Designing a minibinder against a colicin D domain-containing protein

How does a small helical protein grip a patch where hydrophobic side chains, charges and exposed backbone lie side by side? It has to cover the greasy parts while repaying polar groups for the water they lose. Here the patch belongs to a colicin D domain-containing protein from Actinomycetes, and the binder has 94 residues. All structures and outcomes below are computed predictions, untested by experiment.

Target sequence: MHAADFGVSGPYNKANGQAFIGAVERFMKSPGAIQVRGTFRGQDAIHYVDPDTGLHASFAANGPSVGEYLGGWKSGGDQLTYLLQQGKL

Starting binder: MAEEIFKLLREVGEANGEMGKAKKTDRKKFERLKKKYVKRESKKADKVLKKLEKDPKYAFIVKMIKAGMKVFRNYPGQDISGHLERIRREVLSQ

Predicted complex (target, then binder):
Amino acid sequence: MHAADFGVSGPYNKANGQAFIGAVERFMKSPGAIQVRGTFRGQDAIHYVDPDTGLHASFAANGPSVGEYLGGWKSGGDQLTYLLQQGKL
Amino acid sequence: MAEEIFKLLREVGEANGEMGKAKKTDRKKFERLKKKYVKRESKKADKVLKKLEKDPKYAFIVKMIKAGMKVFRNYPGQDISGHLERIRREVLSQ
């Protein structure tokens, strides 16, 4: 879990877990988070990516797990370039 | 004003889709389309943004367009159709 990348710090607990979910939702709704279709470890995914900061959150795009959170963190360097160029994580 | 935004989104989406197809199949065509469309659509977007920036009710939409155009310019052909649709929905909710 990369909660600090979404501005949630402190020990793992229920309150911080709920704060993390909320922070991801606010990021997805932000105007700087662009929606990019691609893959996450070969799984069809929708990525919400801020191209300025490298922060992203990825979700299953179809299938029985559609809408499931797959992961999110602050990408940089080559990983961010690859995500924005290829839509792949 | 909404109509100008929708026209921009349609043109950017069509250009980007064409570049995305060419990127997969015809490298020479992709490079030609990139030079043509990135310049042309960026110029159109700048004109629309200049008008929108004068009206604070569009501040959120301005940021959304700028983010999308950054990806369009720097990563031509990347599928951003979901982002363009998100902008359309935001415009309609005004």

At the start, the binder's third helix lies along target Pro31, Gly32, Ile34 and Pro51, and its Lys70 pairs with target Asp52. The following loop reaches target Leu84 and Gln85, while the fourth helix meets the target between Lys29 and Gln35. Each variant edits the current lead, initially this design.

1. Can I order K63P/G82K without worrying about losing binding? Prediction: No, binding likely drops. Binder Lys63 rests against target Pro31 and binder Gly82 grazes target Gln35, but the variant cannot be placed reliably. Proline may disturb the third helix, or lysine may fit poorly on the fourth.

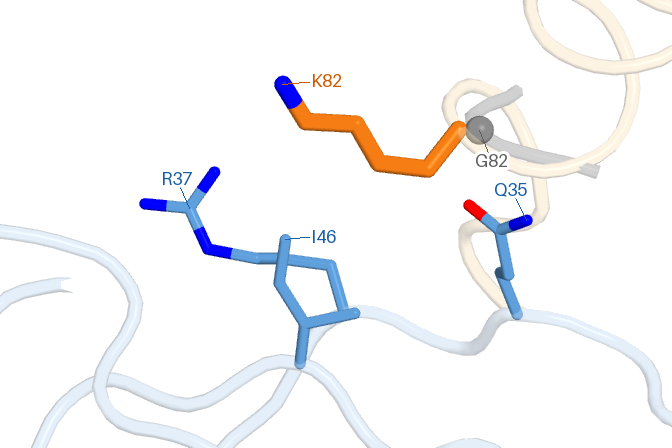
G82K near target Gln35, Arg37 and Ile46, with the old side chain gray, the new one orange and target residues blue. Dashes in these pictures mark polar contacts in a single prediction; only those that persist from model to model count as bonds in the text.

2. Can the G82Q/H83W variant out-bind the current lead? Prediction: No, it falls short. Binder His83, on the fourth helix, lies against target Ile34 and Gln35. The variant has no dependable bound arrangement, perhaps because tryptophan is too bulky there, although glutamine may share the blame.

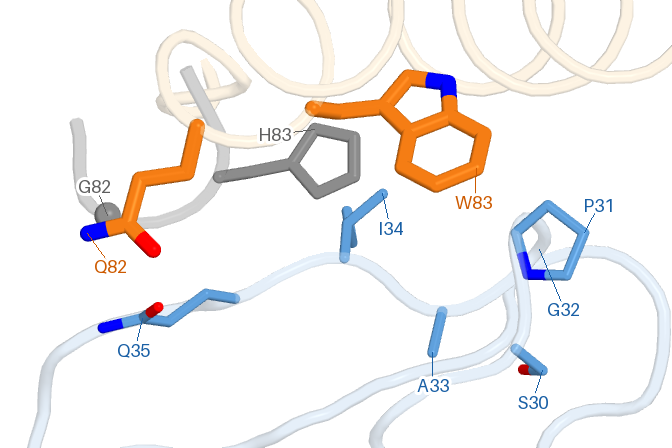
G82Q/H83W beside the target stretch from Ser30 to Gln35.

3. Suppose someone swaps in V71Y/D79S. Would that be an upgrade for binding? Prediction: Yes, an upgrade, and it becomes the current lead. Val71, on the binder's third helix, touches target Ile34 and Pro51. Tyrosine keeps Ile34 and reaches target Leu84, hydrogen-bonding to its backbone. Binder loop residue 79 makes only glancing contact either way, and binder Gln78 loses its own bond to Leu84. Tyrosine's reach probably explains the gain, though the edits are not separated.

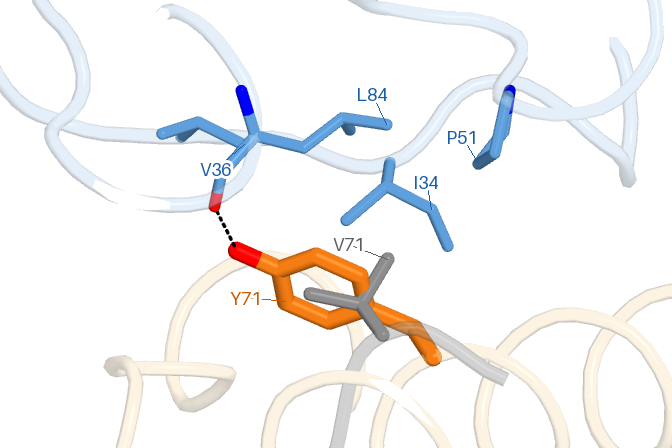
V71Y among target Ile34, Val36, Pro51 and Leu84.

4. Judge the A67P/S79D/G82T variant: does binding to the target drop? Prediction: No, it holds steady, and the lead stays. On the binder's third helix, Pro67 settles against target Gly32, which alanine only skims. Binder Thr82 firms up contact with target Gln35, while Asp79, like serine, hardly reaches that residue. The closer fit brings no evident net benefit.

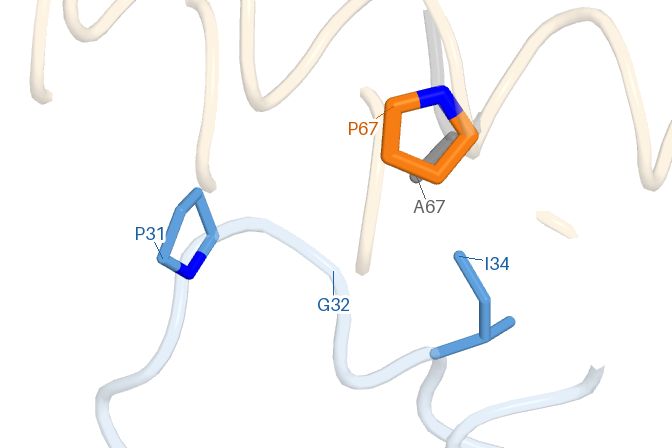
A67P beside target Pro31, Gly32 and Ile34.

5. How would you characterise the binding outcome of K43R/G82T? Prediction: Essentially unchanged binding, so neither edit is kept. Position 43, on the binder's second helix, has no lasting target contact with either side chain. Binder Thr82 again leans on target Gln35, a contact that seems to add little.

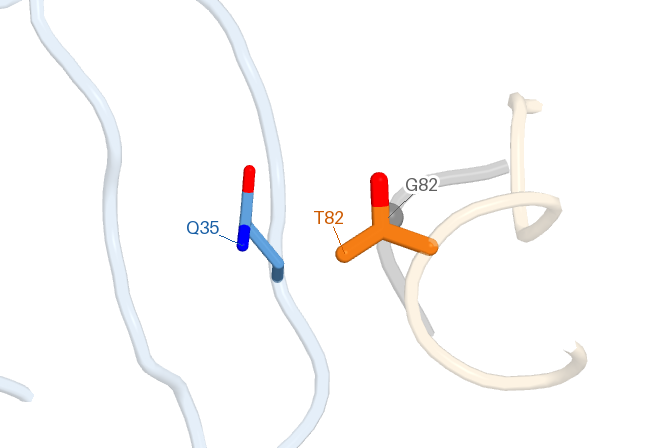
G82T next to target Gln35.

6. Can I order F60E without putting binding at risk? Prediction: No, binding likely drops sharply. Phe60, on the binder's third helix, covers target Pro31, and with glutamate no reliable complex emerges. Aromatic rings pair well with proline's nonpolar ring, whereas a carboxylate would probably lose water there and gain no partner.

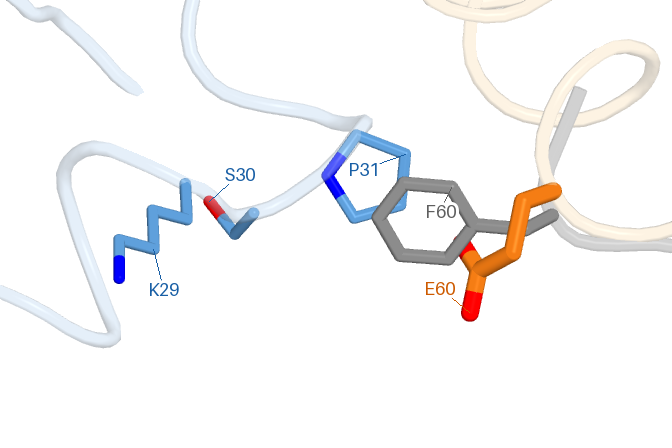
F60E near target Lys29, Ser30 and Pro31.

7. Can the A67P/S79D/R86Y variant out-bind the current lead? Prediction: Yes, by a wide margin, and all three edits carry forward. Arg86, on the binder's fourth helix, hydrogen-bonds to the backbone of target Ser30 and Ala33; tyrosine instead lies against target Lys29 and bonds to its backbone. Binder Pro67 meets target Gly32, and binder Asp79 now rests on target Arg37, their backbones hydrogen-bonded. Binder Lys23 and His83 gain bonds to the backbone of target Gln85 and Ala33, respectively. Since variant 4 shares the other two edits, replacing Arg86 looks important, possibly only in combination with them.

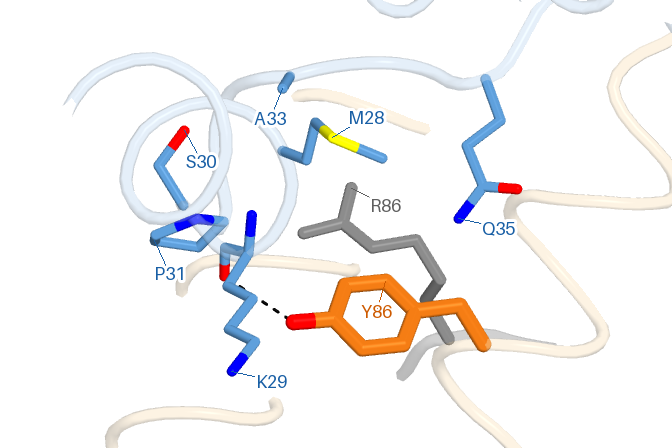
R86Y with target Lys29, Ser30, Ala33 and their neighbours.

8. Suppose Q78M goes in. Would that be an upgrade for binding? Prediction: Yes, an upgrade, and methionine joins the lead. This binder loop position contacts target Gln85 and Gln86 both before and after, so the contacts alone do not explain the gain. A flexible nonpolar side chain may simply cost less to bury than an amide.

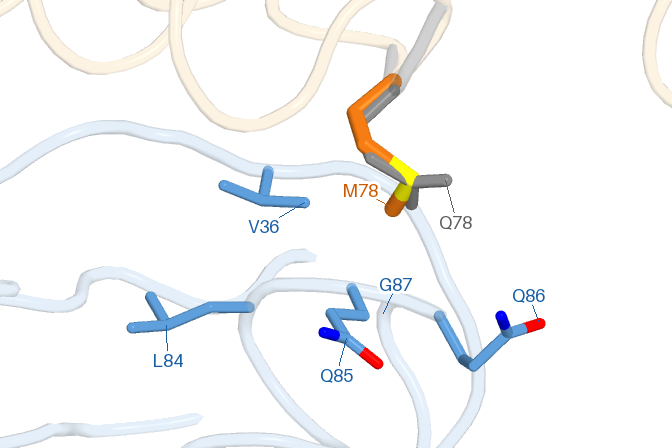
Q78M beside target Val36 and the stretch from Leu84 to Gly87.

9. Judge the D79N variant: does binding drop? Prediction: Yes, steeply, so aspartate stays. Asparagine preserves both the contact and the backbone hydrogen bond with target Arg37, although binder His83 loses its bond to target Ala33. The edit removes a charge with little change in shape, suggesting that negative charge matters once this loop sits against the arginine. That would also explain why aspartate seems dispensable in variants 3 and 4, which lack this close contact.

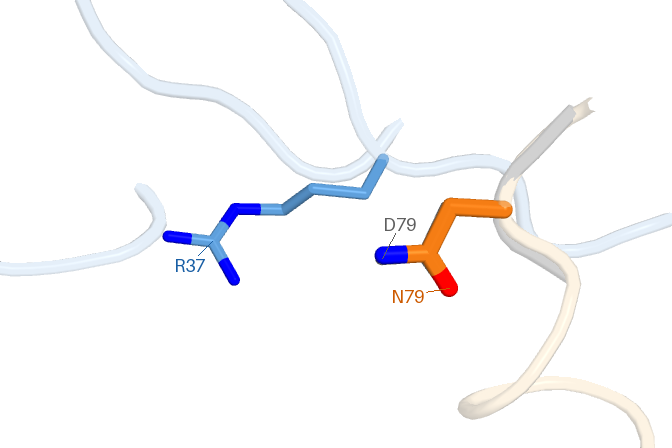
D79N next to target Arg37.

10. What is the binding outcome of K63W/Y71F? Prediction: Impaired binding. Binder Trp63 touches target Pro31 as lysine does, but binder Phe60 loses its hold there. Binder Phe71 keeps target Ile34, Val36 and Leu84 and adds Pro51, yet has no hydroxyl to bond with the Leu84 backbone. Either that missing bond or the rearrangement around Pro31 could be responsible.

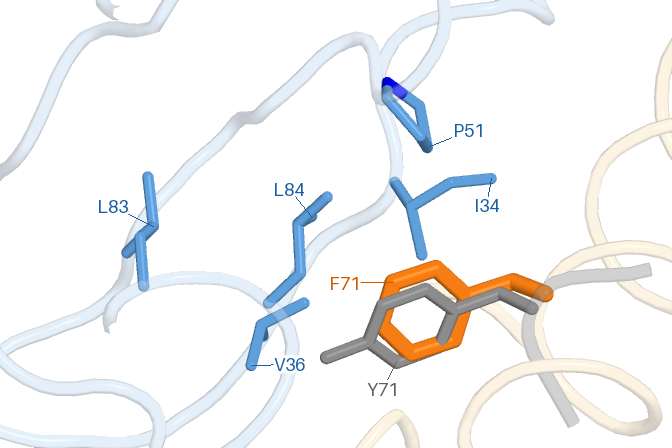
Y71F among target Ile34, Val36, Pro51, Leu83 and Leu84.

11. Can I order F60L/I80T/H83Q and count on keeping binding? Prediction: No, a large loss is expected, with no trustworthy placement on the target. The edits remove the binder's Phe60 ring from target Pro31 and its His83 ring from target Ala33, Ile34 and Gln35. They also make the binder's lightly contacting loop residue 80 more polar. Any of these could contribute.

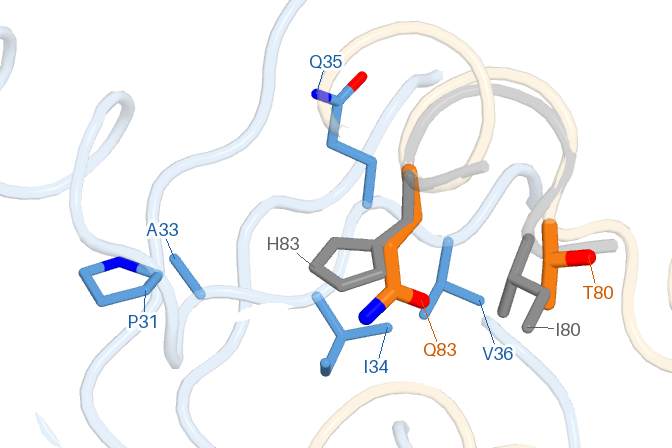
I80T/H83Q laid onto the current lead's pose, near target Pro31 and Ala33 to Val36.

12. Can the E41M/Y71V/G82A variant out-bind the current lead? Prediction: No, it falls far short. Binder residue 41, on the second helix, makes no steady target contact either way, and binder Ala82 only brushes target Gln35 and Ile46. Binder Val71 returns to target Ile34 and Pro51, giving up Val36, Leu84 and the hydrogen bond. Losing tyrosine is the likeliest cause, even though binder Met78 picks up both abandoned residues.

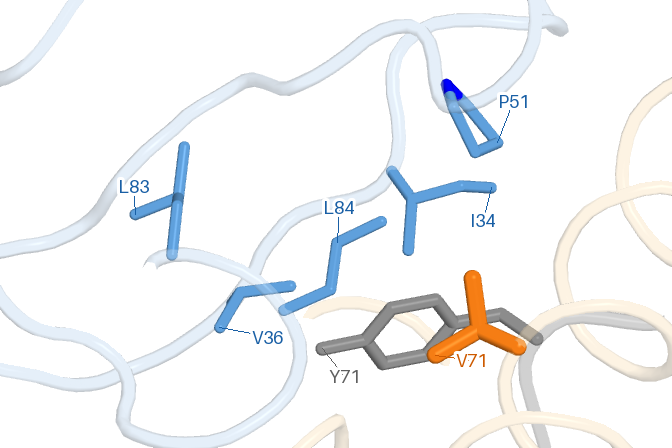
Y71V among target Ile34, Val36, Pro51, Leu83 and Leu84.

13. Suppose someone swaps in G68H/I80L/G82R. Would binding benefit? Prediction: No, it is a severe downgrade. Binder Gly68, Ile80 and Gly82 only skim the target strand from Ile34 to Val36, and the variant finds no convincing seat. Large side chains replacing two glycines may crowd that strand, but no single edit can be blamed.

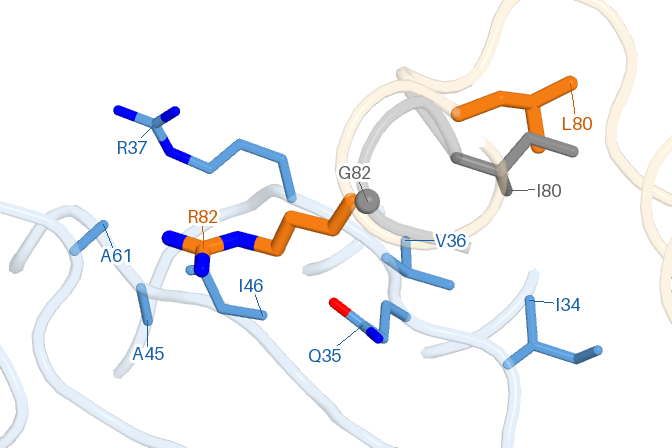
I80L/G82R laid onto the current lead's pose, near target Ile34 to Arg37 and Ile46.

14. Judge the G82S variant: does binding drop? Prediction: No, it holds about level, and glycine stays. Serine makes fuller contact with target Gln35, and binder His83 gains a bond to that residue's backbone. Meanwhile, binder Tyr86 no longer lies against target Lys29, so small gains and losses may cancel.

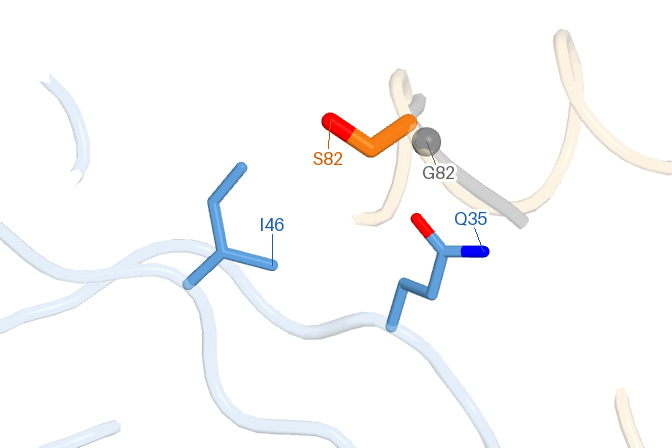
G82S beside target Gln35 and Ile46.

15. How would you characterise binding after G82N/Y86Q? Prediction: About unchanged, and the lead stands. Binder Asn82 contacts target Gln35 and Ile46, while glutamine at binder position 86 gives up target Lys29 and merely grazes Gln35. Binder His83 shifts its hydrogen bond from target Ala33 to Gln35. Either the new contacts compensate for tyrosine, or variant 7 owes more to removing arginine than to adding a ring.

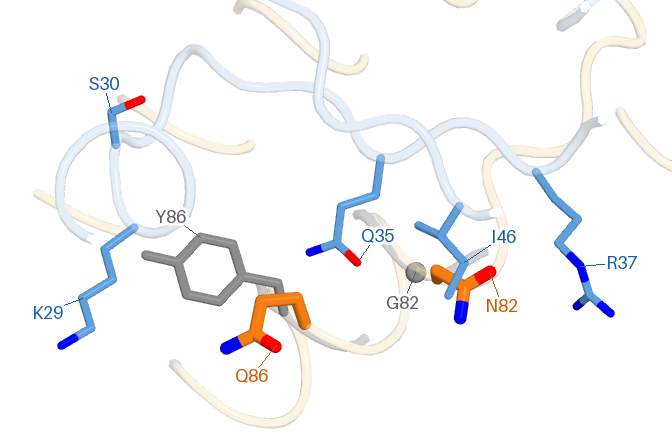
G82N/Y86Q with target Lys29, Ser30, Gln35, Arg37 and Ile46.

16. Can I order P67N/H83I without worrying about binding? Prediction: No, binding likely falls a long way, and the bound arrangement becomes uncertain. In the lead, binder Pro67 fits against target Gly32 and binder His83 bonds to the target Ala33 backbone. Isoleucine's side chain cannot hydrogen-bond, and asparagine may suit the Gly32 contact poorly; their effects are not separated.

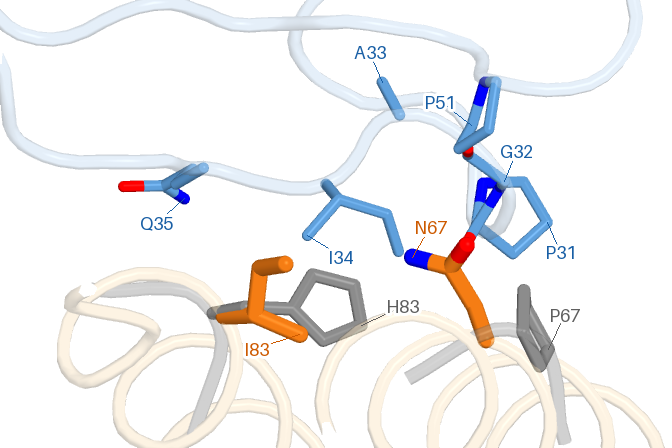
P67N/H83I laid onto the current lead's pose, near target Pro31 to Gln35 and Pro51.

The best design is variant 8, predicted to bind far better than the start. It carries A67P/V71Y/Q78M/R86Y, with its original Asp79 restored.

Final binder: MAEEIFKLLREVGEANGEMGKAKKTDRKKFERLKKKYVKRESKKADKVLKKLEKDPKYAFIVKMIKPGMKYFRNYPGMDISGHLEYIRREVLSQ

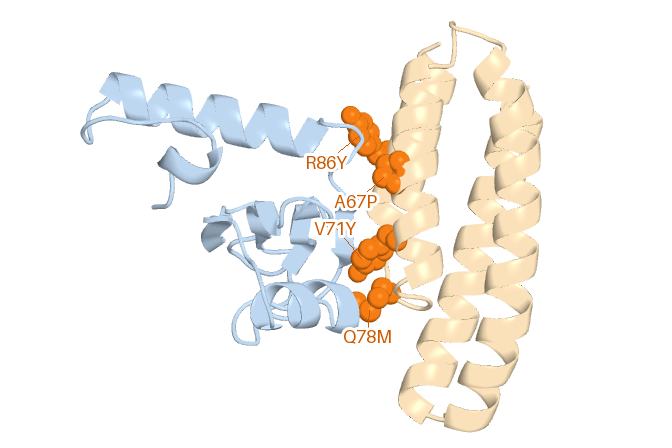
The final complex, with the target pale blue, the binder pale orange and side chains that differ from the start as orange spheres.

What does this target want from a binder? The predictions favor nonpolar cover combined with hydrogen bonds to its exposed backbone. On the binder, that means Phe60 over target Pro31, Tyr71 spanning target Ile34, Val36 and Leu84 with its hydroxyl available for bonding, Met78 against target Gln85 and Gln86, and negatively charged Asp79 beside target Arg37. They also favor keeping binder His83 against target Ala33 to Gln35, although it is only ever replaced alongside other edits.

Proline is accommodated at binder position 67, and position 86 accepts tyrosine or, together with Asn82, glutamine. Position 82 tolerates serine, threonine or asparagine without clear gain. The predictions argue against glutamate at 60, asparagine at 79 and, less directly, against losing tyrosine at 71 or placing long side chains at 82.